# Side-chain substitutions in a minibinder for an mRNA interferase

The target was an mRNA interferase from Microbacteriaceae.

Target sequence: MISRGDICWADLGPVIDHAPAKRRPVVVVQSDIFTHTSIGTIVVVAMSSKLGRARLRGTVFVPKSISGLERDSMVVPTEIITVDRSRMGQPVGRLPRPLLDELDAGLRLVLNL

Starting binder: GQEVLNEMLEDAESRFDNVMKAMEDAPEKDKKAAEKVKKNGKKKLRKILKDNPEFTEEAEDELLKVKKETMSGLMKVYAEWEKKKAAAQ

Co-folded model of the target and the binder:
Amino acid sequence: MISRGDICWADLGPVIDHAPAKRRPVVVVQSDIFTHTSIGTIVVVAMSSKLGRARLRGTVFVPKSISGLERDSMVVPTEIITVDRSRMGQPVGRLPRPLLDELDAGLRLVLNL
Amino acid sequence: GQEVLNEMLEDAESRFDNVMKAMEDAPEKDKKAAEKVKKNGKKKLRKILKDNPEFTEEAEDELLKVKKETMSGLMKVYAEWEKKKAAAQ
Repeated sequence: MISRGDICWADLGPVIDHAPAKRRPVVVVQSDIFTHTSIGTIVVVAMSSKLGRARLRGTVFVPKSISGLERDSMVVPTEIITVDRSRMGQPVGRLPRPLLDELDAGLRLVLNL
Repeated sequence: GQEVLNEMLEDAESRFDNVMKAMEDAPEKDKKAAEKVKKNGKKKLRKILKDNPEFTEEAEDELLKVKKETMSGLMKVYAEWEKKKAAAQ
């Protein structure tokens, strides 16, 4: 079951003319009260192994030792994406509470909430 | 001035403090290990500010590197505590 804070692989690229889909790790930020229904989409935030993204305000550093990913990554709260559930893989990790709290602060900054 | 670097320091310290808050119920040994990592990281960040009275991209890069290294250390301590907590259930 996919829940808020889970780290998943998602196919974000165009699925046109048999071109390979762009696969990226994402963090689920959609509330569980929506995700744990029959709704066909999941709101996520993209992750990037480009650690220079740390210069952008609101980003969250996620070491590979805790992410279930092969590389250290940044969660980039300006990259909010709605993904079809069929394009989401099963969770490979989960953000620890303190990093999810950082992401929440980053989302509030980005969205002016 | 160095206002940008100081804001980066304050942001980094706030993130370190979030980990400490998340560990307030951890055994004292684990809290002390995390506190040591935090103190070492803060010391390095404050030295960078002292050594760089004005903003440079090089100073920014050094702050970001220390921030990532410190968070990596904190997350290692946090993850080891969480693993022990899960095993005890």

Binding was never measured; every structure and outcome described here is a computational prediction.

## Around target P98, and a binder loop

In round 1, the binder received Y78N, and the outcome for predicted binding was a steep decline. On binder helix 3, Y78 had rested against target P96 and P98, whereas asparagine only grazed P96. Aromatic rings pair well with proline rings, and the small polar amide probably left this surface poorly covered.

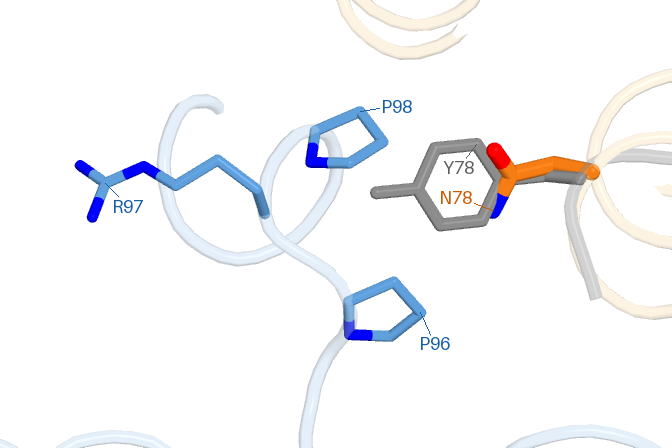
Y78N beside target P96, R97 and P98, with the old side chain in gray, the new one in orange and target residues in blue. These views use one predicted model apiece and draw its polar contacts as dashes; only those that persist from model to model count as bonds in the text.

Grafting T56S onto the best design so far, still the starting sequence, left its modelled grip about the same. Neither side chain made lasting contact with the target from this binder loop. Like every substitution that brought no gain, it was not carried forward.

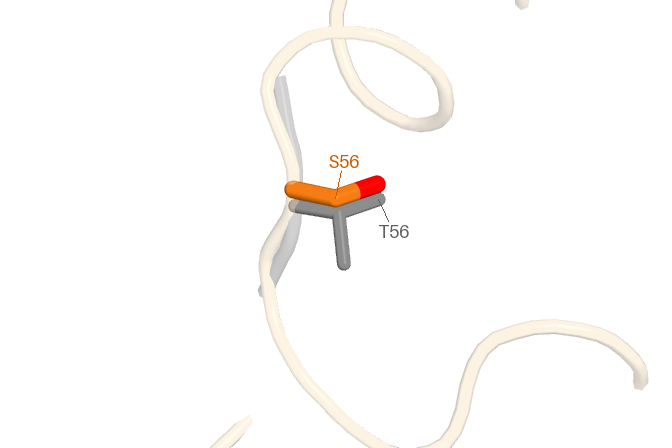
T56S, with no target residue near enough to be drawn.

## The charges at target E102 and R55

For R15Y, the predicted change in binding was a large decrease. From binder helix 1, R15 had formed a salt bridge with target E102 and a hydrogen bond to the backbone of target T59. Tyrosine still lay against E102 but made neither polar interaction, suggesting that filling the space was insufficient.

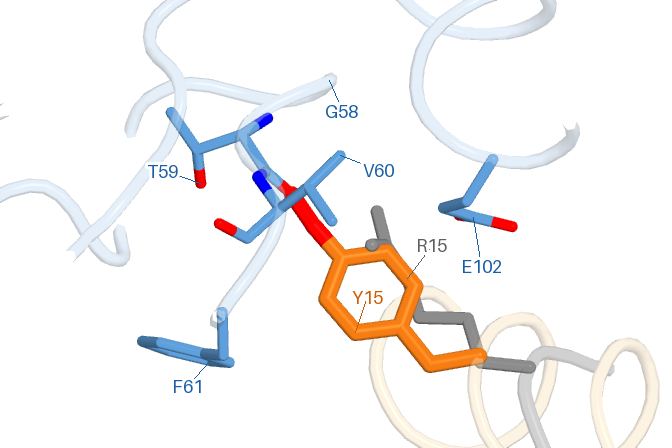
R15Y with target G58, T59, V60, F61 and E102.

The computed affinity of the R15N variant, set against the best design so far, came out behind. Asparagine hydrogen-bonded to target E102, but the salt bridge and the bond to target T59 were gone. A short, neutral amide apparently replaced only part of what arginine supplied.

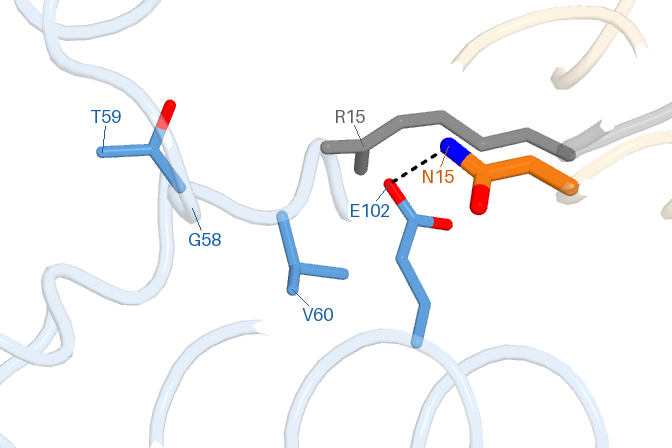
R15N with target G58, T59, V60 and E102.

When the binder underwent E60A, its complex was expected to form about as readily as before. Alanine gave up the salt bridge from binder E60, on helix 3, to target R55. Binder E57 now paired with that arginine and binder D61 continued to do so, which may have covered the loss.

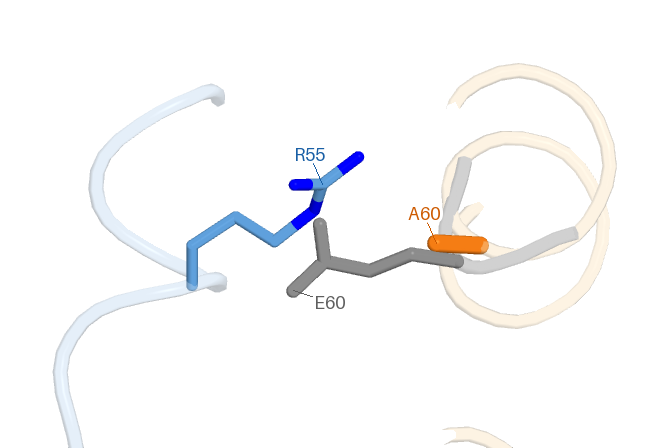
E60A beside target R55.

As a variant of the best design so far, R15H was predicted to be a much weaker binder. Histidine made a hydrogen bond to target E102 while losing the salt bridge and the link to target T59. It is shorter than arginine and usually uncharged, a plausible cause, although the contacts did not clearly explain why it fared worse than asparagine.

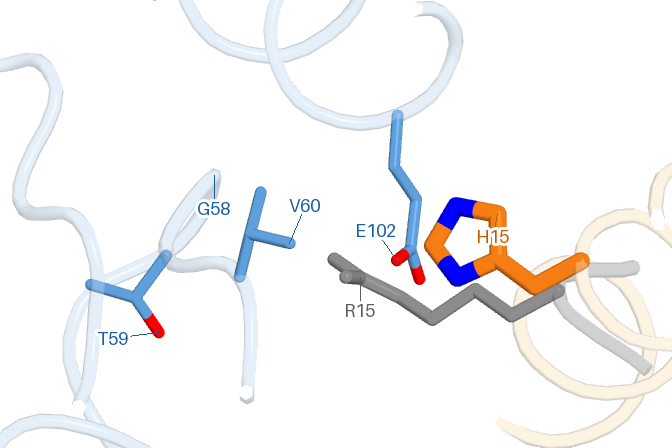
R15H with target G58, T59, V60 and E102.

## The surface around target F61

Round 7 introduced M71V, and predicted binding declined sharply. On binder helix 3, M71 had only brushed target F61, L99 and E102, while valine settled against F61. The contacts did not account for the decline. One possibility is that valine, branched close to the backbone, suited the helix less well than flexible methionine.

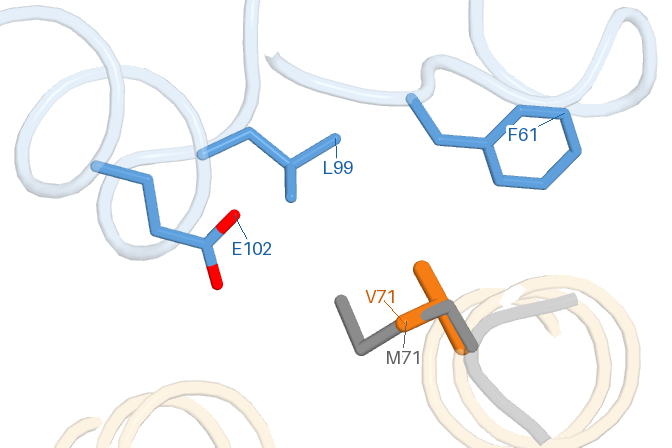
M71V among target F61, L99 and E102.

Grafting K68R onto the best design so far improved its modelled grip. The lysine, on binder helix 3, had leaned on target F61; arginine kept that contact and also reached target L51. Nearby, binder M71 closed onto target F61 and binder S72 onto target P63. With the charge unchanged, the gain may have come from the broad, flat guanidinium group covering more of the surface. K68R was carried forward.

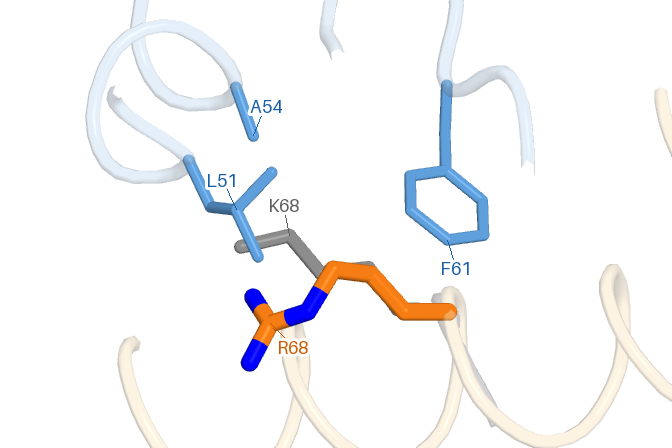
K68R with target L51, A54 and F61.

## Target R55 and the proline surfaces

For E60Q, made on the K68R design, the predicted change in binding was essentially none. Glutamine stayed against target R55 and exchanged the salt bridge for a hydrogen bond. As with alanine, the charge at binder position 60 appeared dispensable.

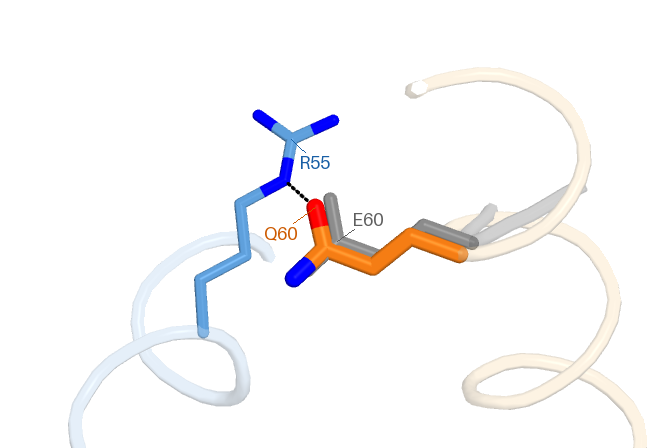
E60Q beside target R55.

The computed affinity of the Y78E variant fell behind that of the best design so far. Glutamate merely skimmed target P96 and P98, where the ring had rested. Along the same helix, binder M71 lost its hold on target F61, and binder S72 and M75 lost theirs on target P63. A carboxylate was probably a poor partner for the nonpolar prolines.

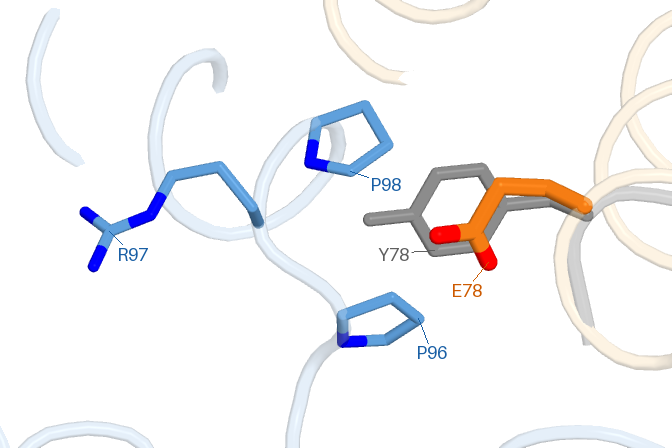
Y78E with target P96, R97 and P98.

With D61E in the binder, the complex was expected to form about as readily. Both acids made a salt bridge from helix 3 to target R55, whose flexible side chain could presumably accommodate the extra methylene group.

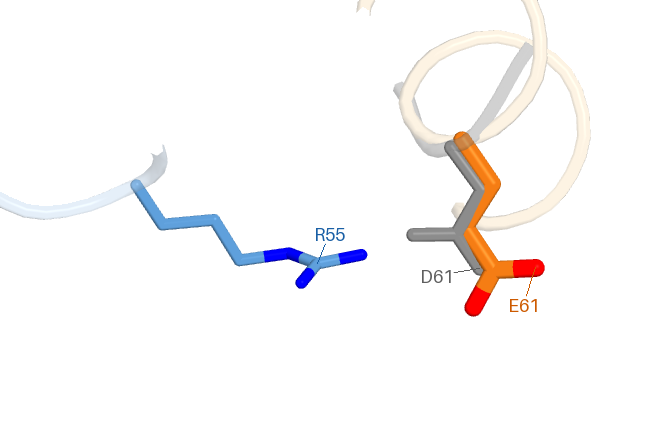
D61E beside target R55.

The S72I variant was predicted to bind about as effectively as the best design so far. Serine had touched target P63, and isoleucine added target F61, but binder M75 lost contact with target P96. The gain and loss in nonpolar contact may have cancelled.

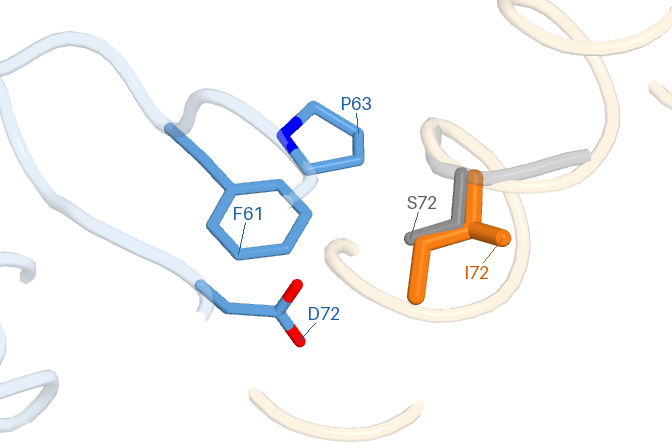
S72I with target F61, P63 and D72.

Round 13 brought L64M, with no appreciable change in predicted binding. On binder helix 3, L64 had sat against target A54 and R55. Methionine retained only R55, suggesting that the contact with A54 contributed little.

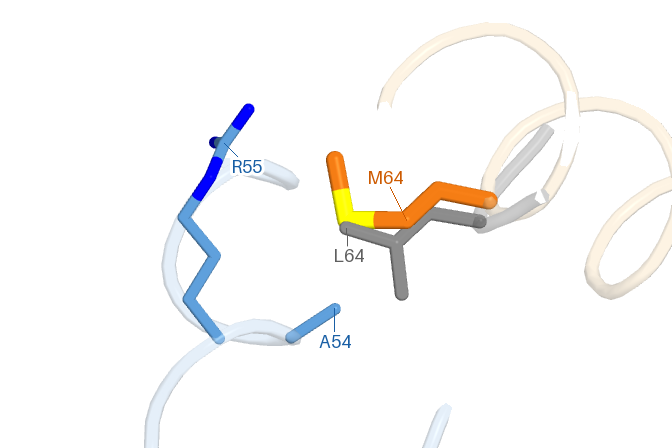
L64M beside target A54 and R55.

Placing L64F on the best design so far left its modelled grip much as it was. Phenylalanine met target A54 and R55 just as leucine had. The site seemed to accept several hydrophobic shapes without rewarding extra bulk.

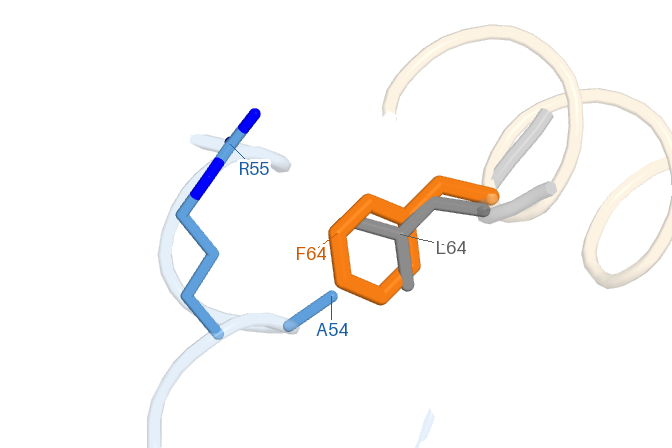
L64F beside target A54 and R55.

## The target surface from P96 to E102

For R15D, predicted binding showed a large decrease. Aspartate lost the bond to the target T59 backbone and put a negative charge beside target E102, probably turning attraction into repulsion. Binder M71 and S72 also slipped away from target F61 and P63, respectively. A new salt bridge between binder D11 and target R57 evidently did not compensate.

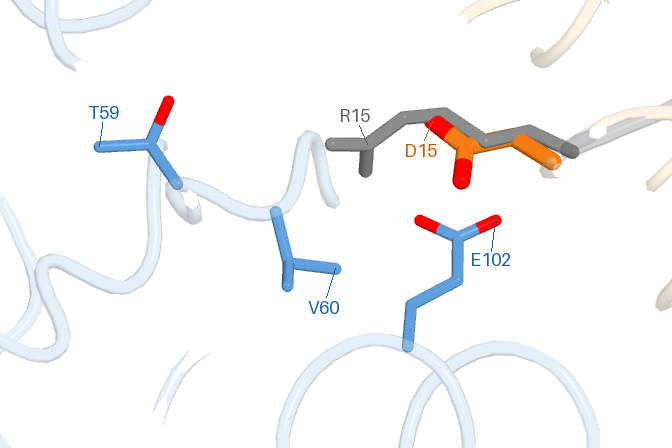
R15D with target T59, V60 and E102.

The computed affinity of the A22F variant, set against the best design so far, came out ahead. On binder helix 1, alanine had contacted target P98 alone, whereas phenylalanine spread across target R97, P98 and D101. Binder N18 gained hydrogen bonds to target D101 and the P98 backbone, although binder V19 lost contact with P98. The wider coverage and the new bonds may both have helped. A22F was carried forward alongside K68R.

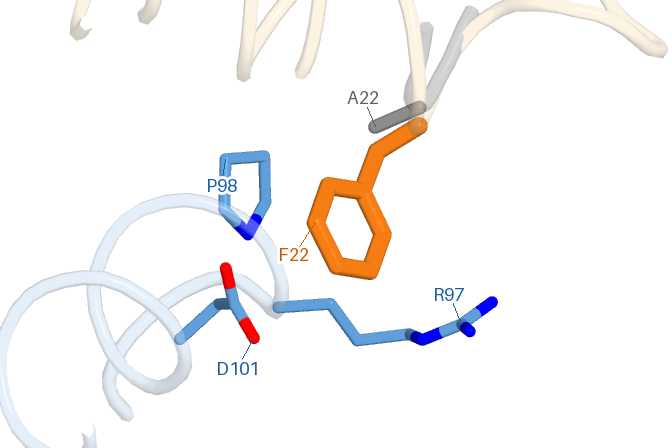
A22F with target R97, P98 and D101.

When this binder underwent K21E, its complex was expected to form about as readily. The lysine on helix 1 had made only glancing contact with target D101, and glutamate made none that persisted. The position was probably too peripheral for a charge reversal to matter.

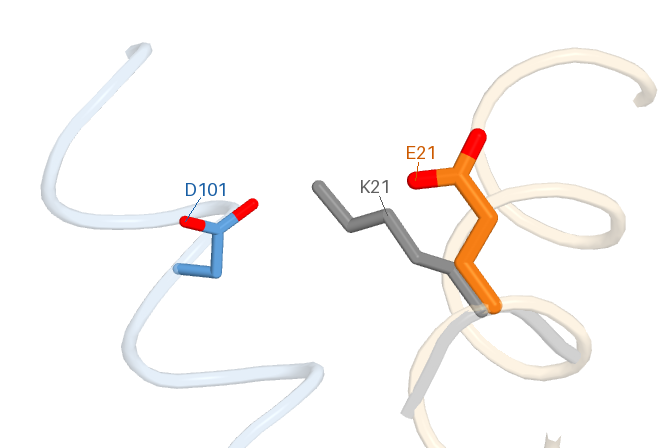
K21E near target D101.

As a variant of the best design so far, Y78D was a far weaker binder in the prediction. Aspartate scarcely reached target P96 and P98, which tyrosine had covered, and binder M71 drew away from target F61. As with asparagine, a short polar group seemed unable to stand in for the ring.

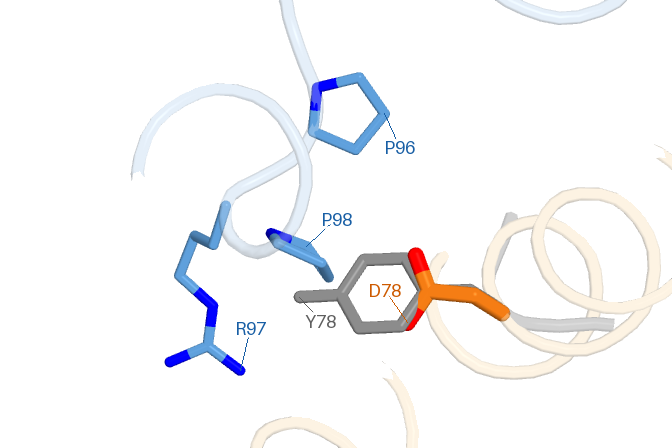
Y78D with target P96, R97 and P98.

In round 19, the binder received Y78M, and the outcome for predicted binding was a decline. Methionine held on to target P98 but not P96; binder V19 regained contact with P98 while binder M75 lost it. Hydrophobic character alone apparently could not replace a ring spanning both prolines, and Y78 stayed.

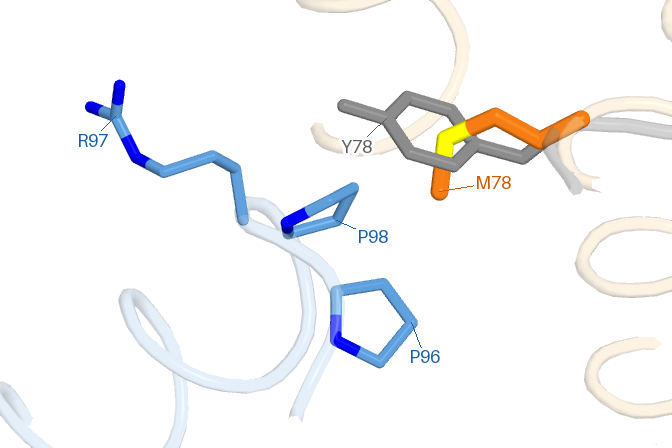
Y78M with target P96, R97 and P98.

## The interface as a whole

The best design overall was A22F/K68R, predicted to bind far better than the starting binder, with a confidently modelled interface.

Final binder: GQEVLNEMLEDAESRFDNVMKFMEDAPEKDKKAAEKVKKNGKKKLRKILKDNPEFTEEAEDELLKVKRETMSGLMKVYAEWEKKKAAAQ

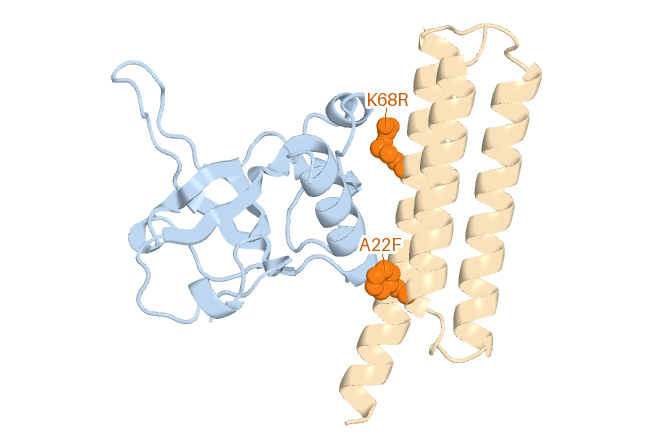
The final complex, with the target in pale blue, the binder in pale orange and the substituted side chains F22 and R68 as orange spheres.

The predictions favored arginine at binder position 15, where it joined target E102 to the T59 backbone, and tyrosine at 78, across target P96 and P98. They also favored broader side chains at existing contacts: phenylalanine at 22 over target R97, P98 and D101, and arginine at 68 over target L51 and F61. Methionine was preferred to valine at 71. Binder M75 lay among target P63, I66, P96, P98 and L99, and binder N18 supplied hydrogen bonds, but neither was varied, so their importance was untested.

The predictions allowed more freedom around target R55. Taken singly, removing the charge at binder position 60, lengthening the acid at 61 or changing the hydrophobic residue at 64 made little difference, as did the substitutions elsewhere at 21, 56 and 72. The changes to avoid, by these predictions, were a neutral or acidic residue at 15, a short polar, acidic or methionine side chain in place of the ring at 78, and valine at 71.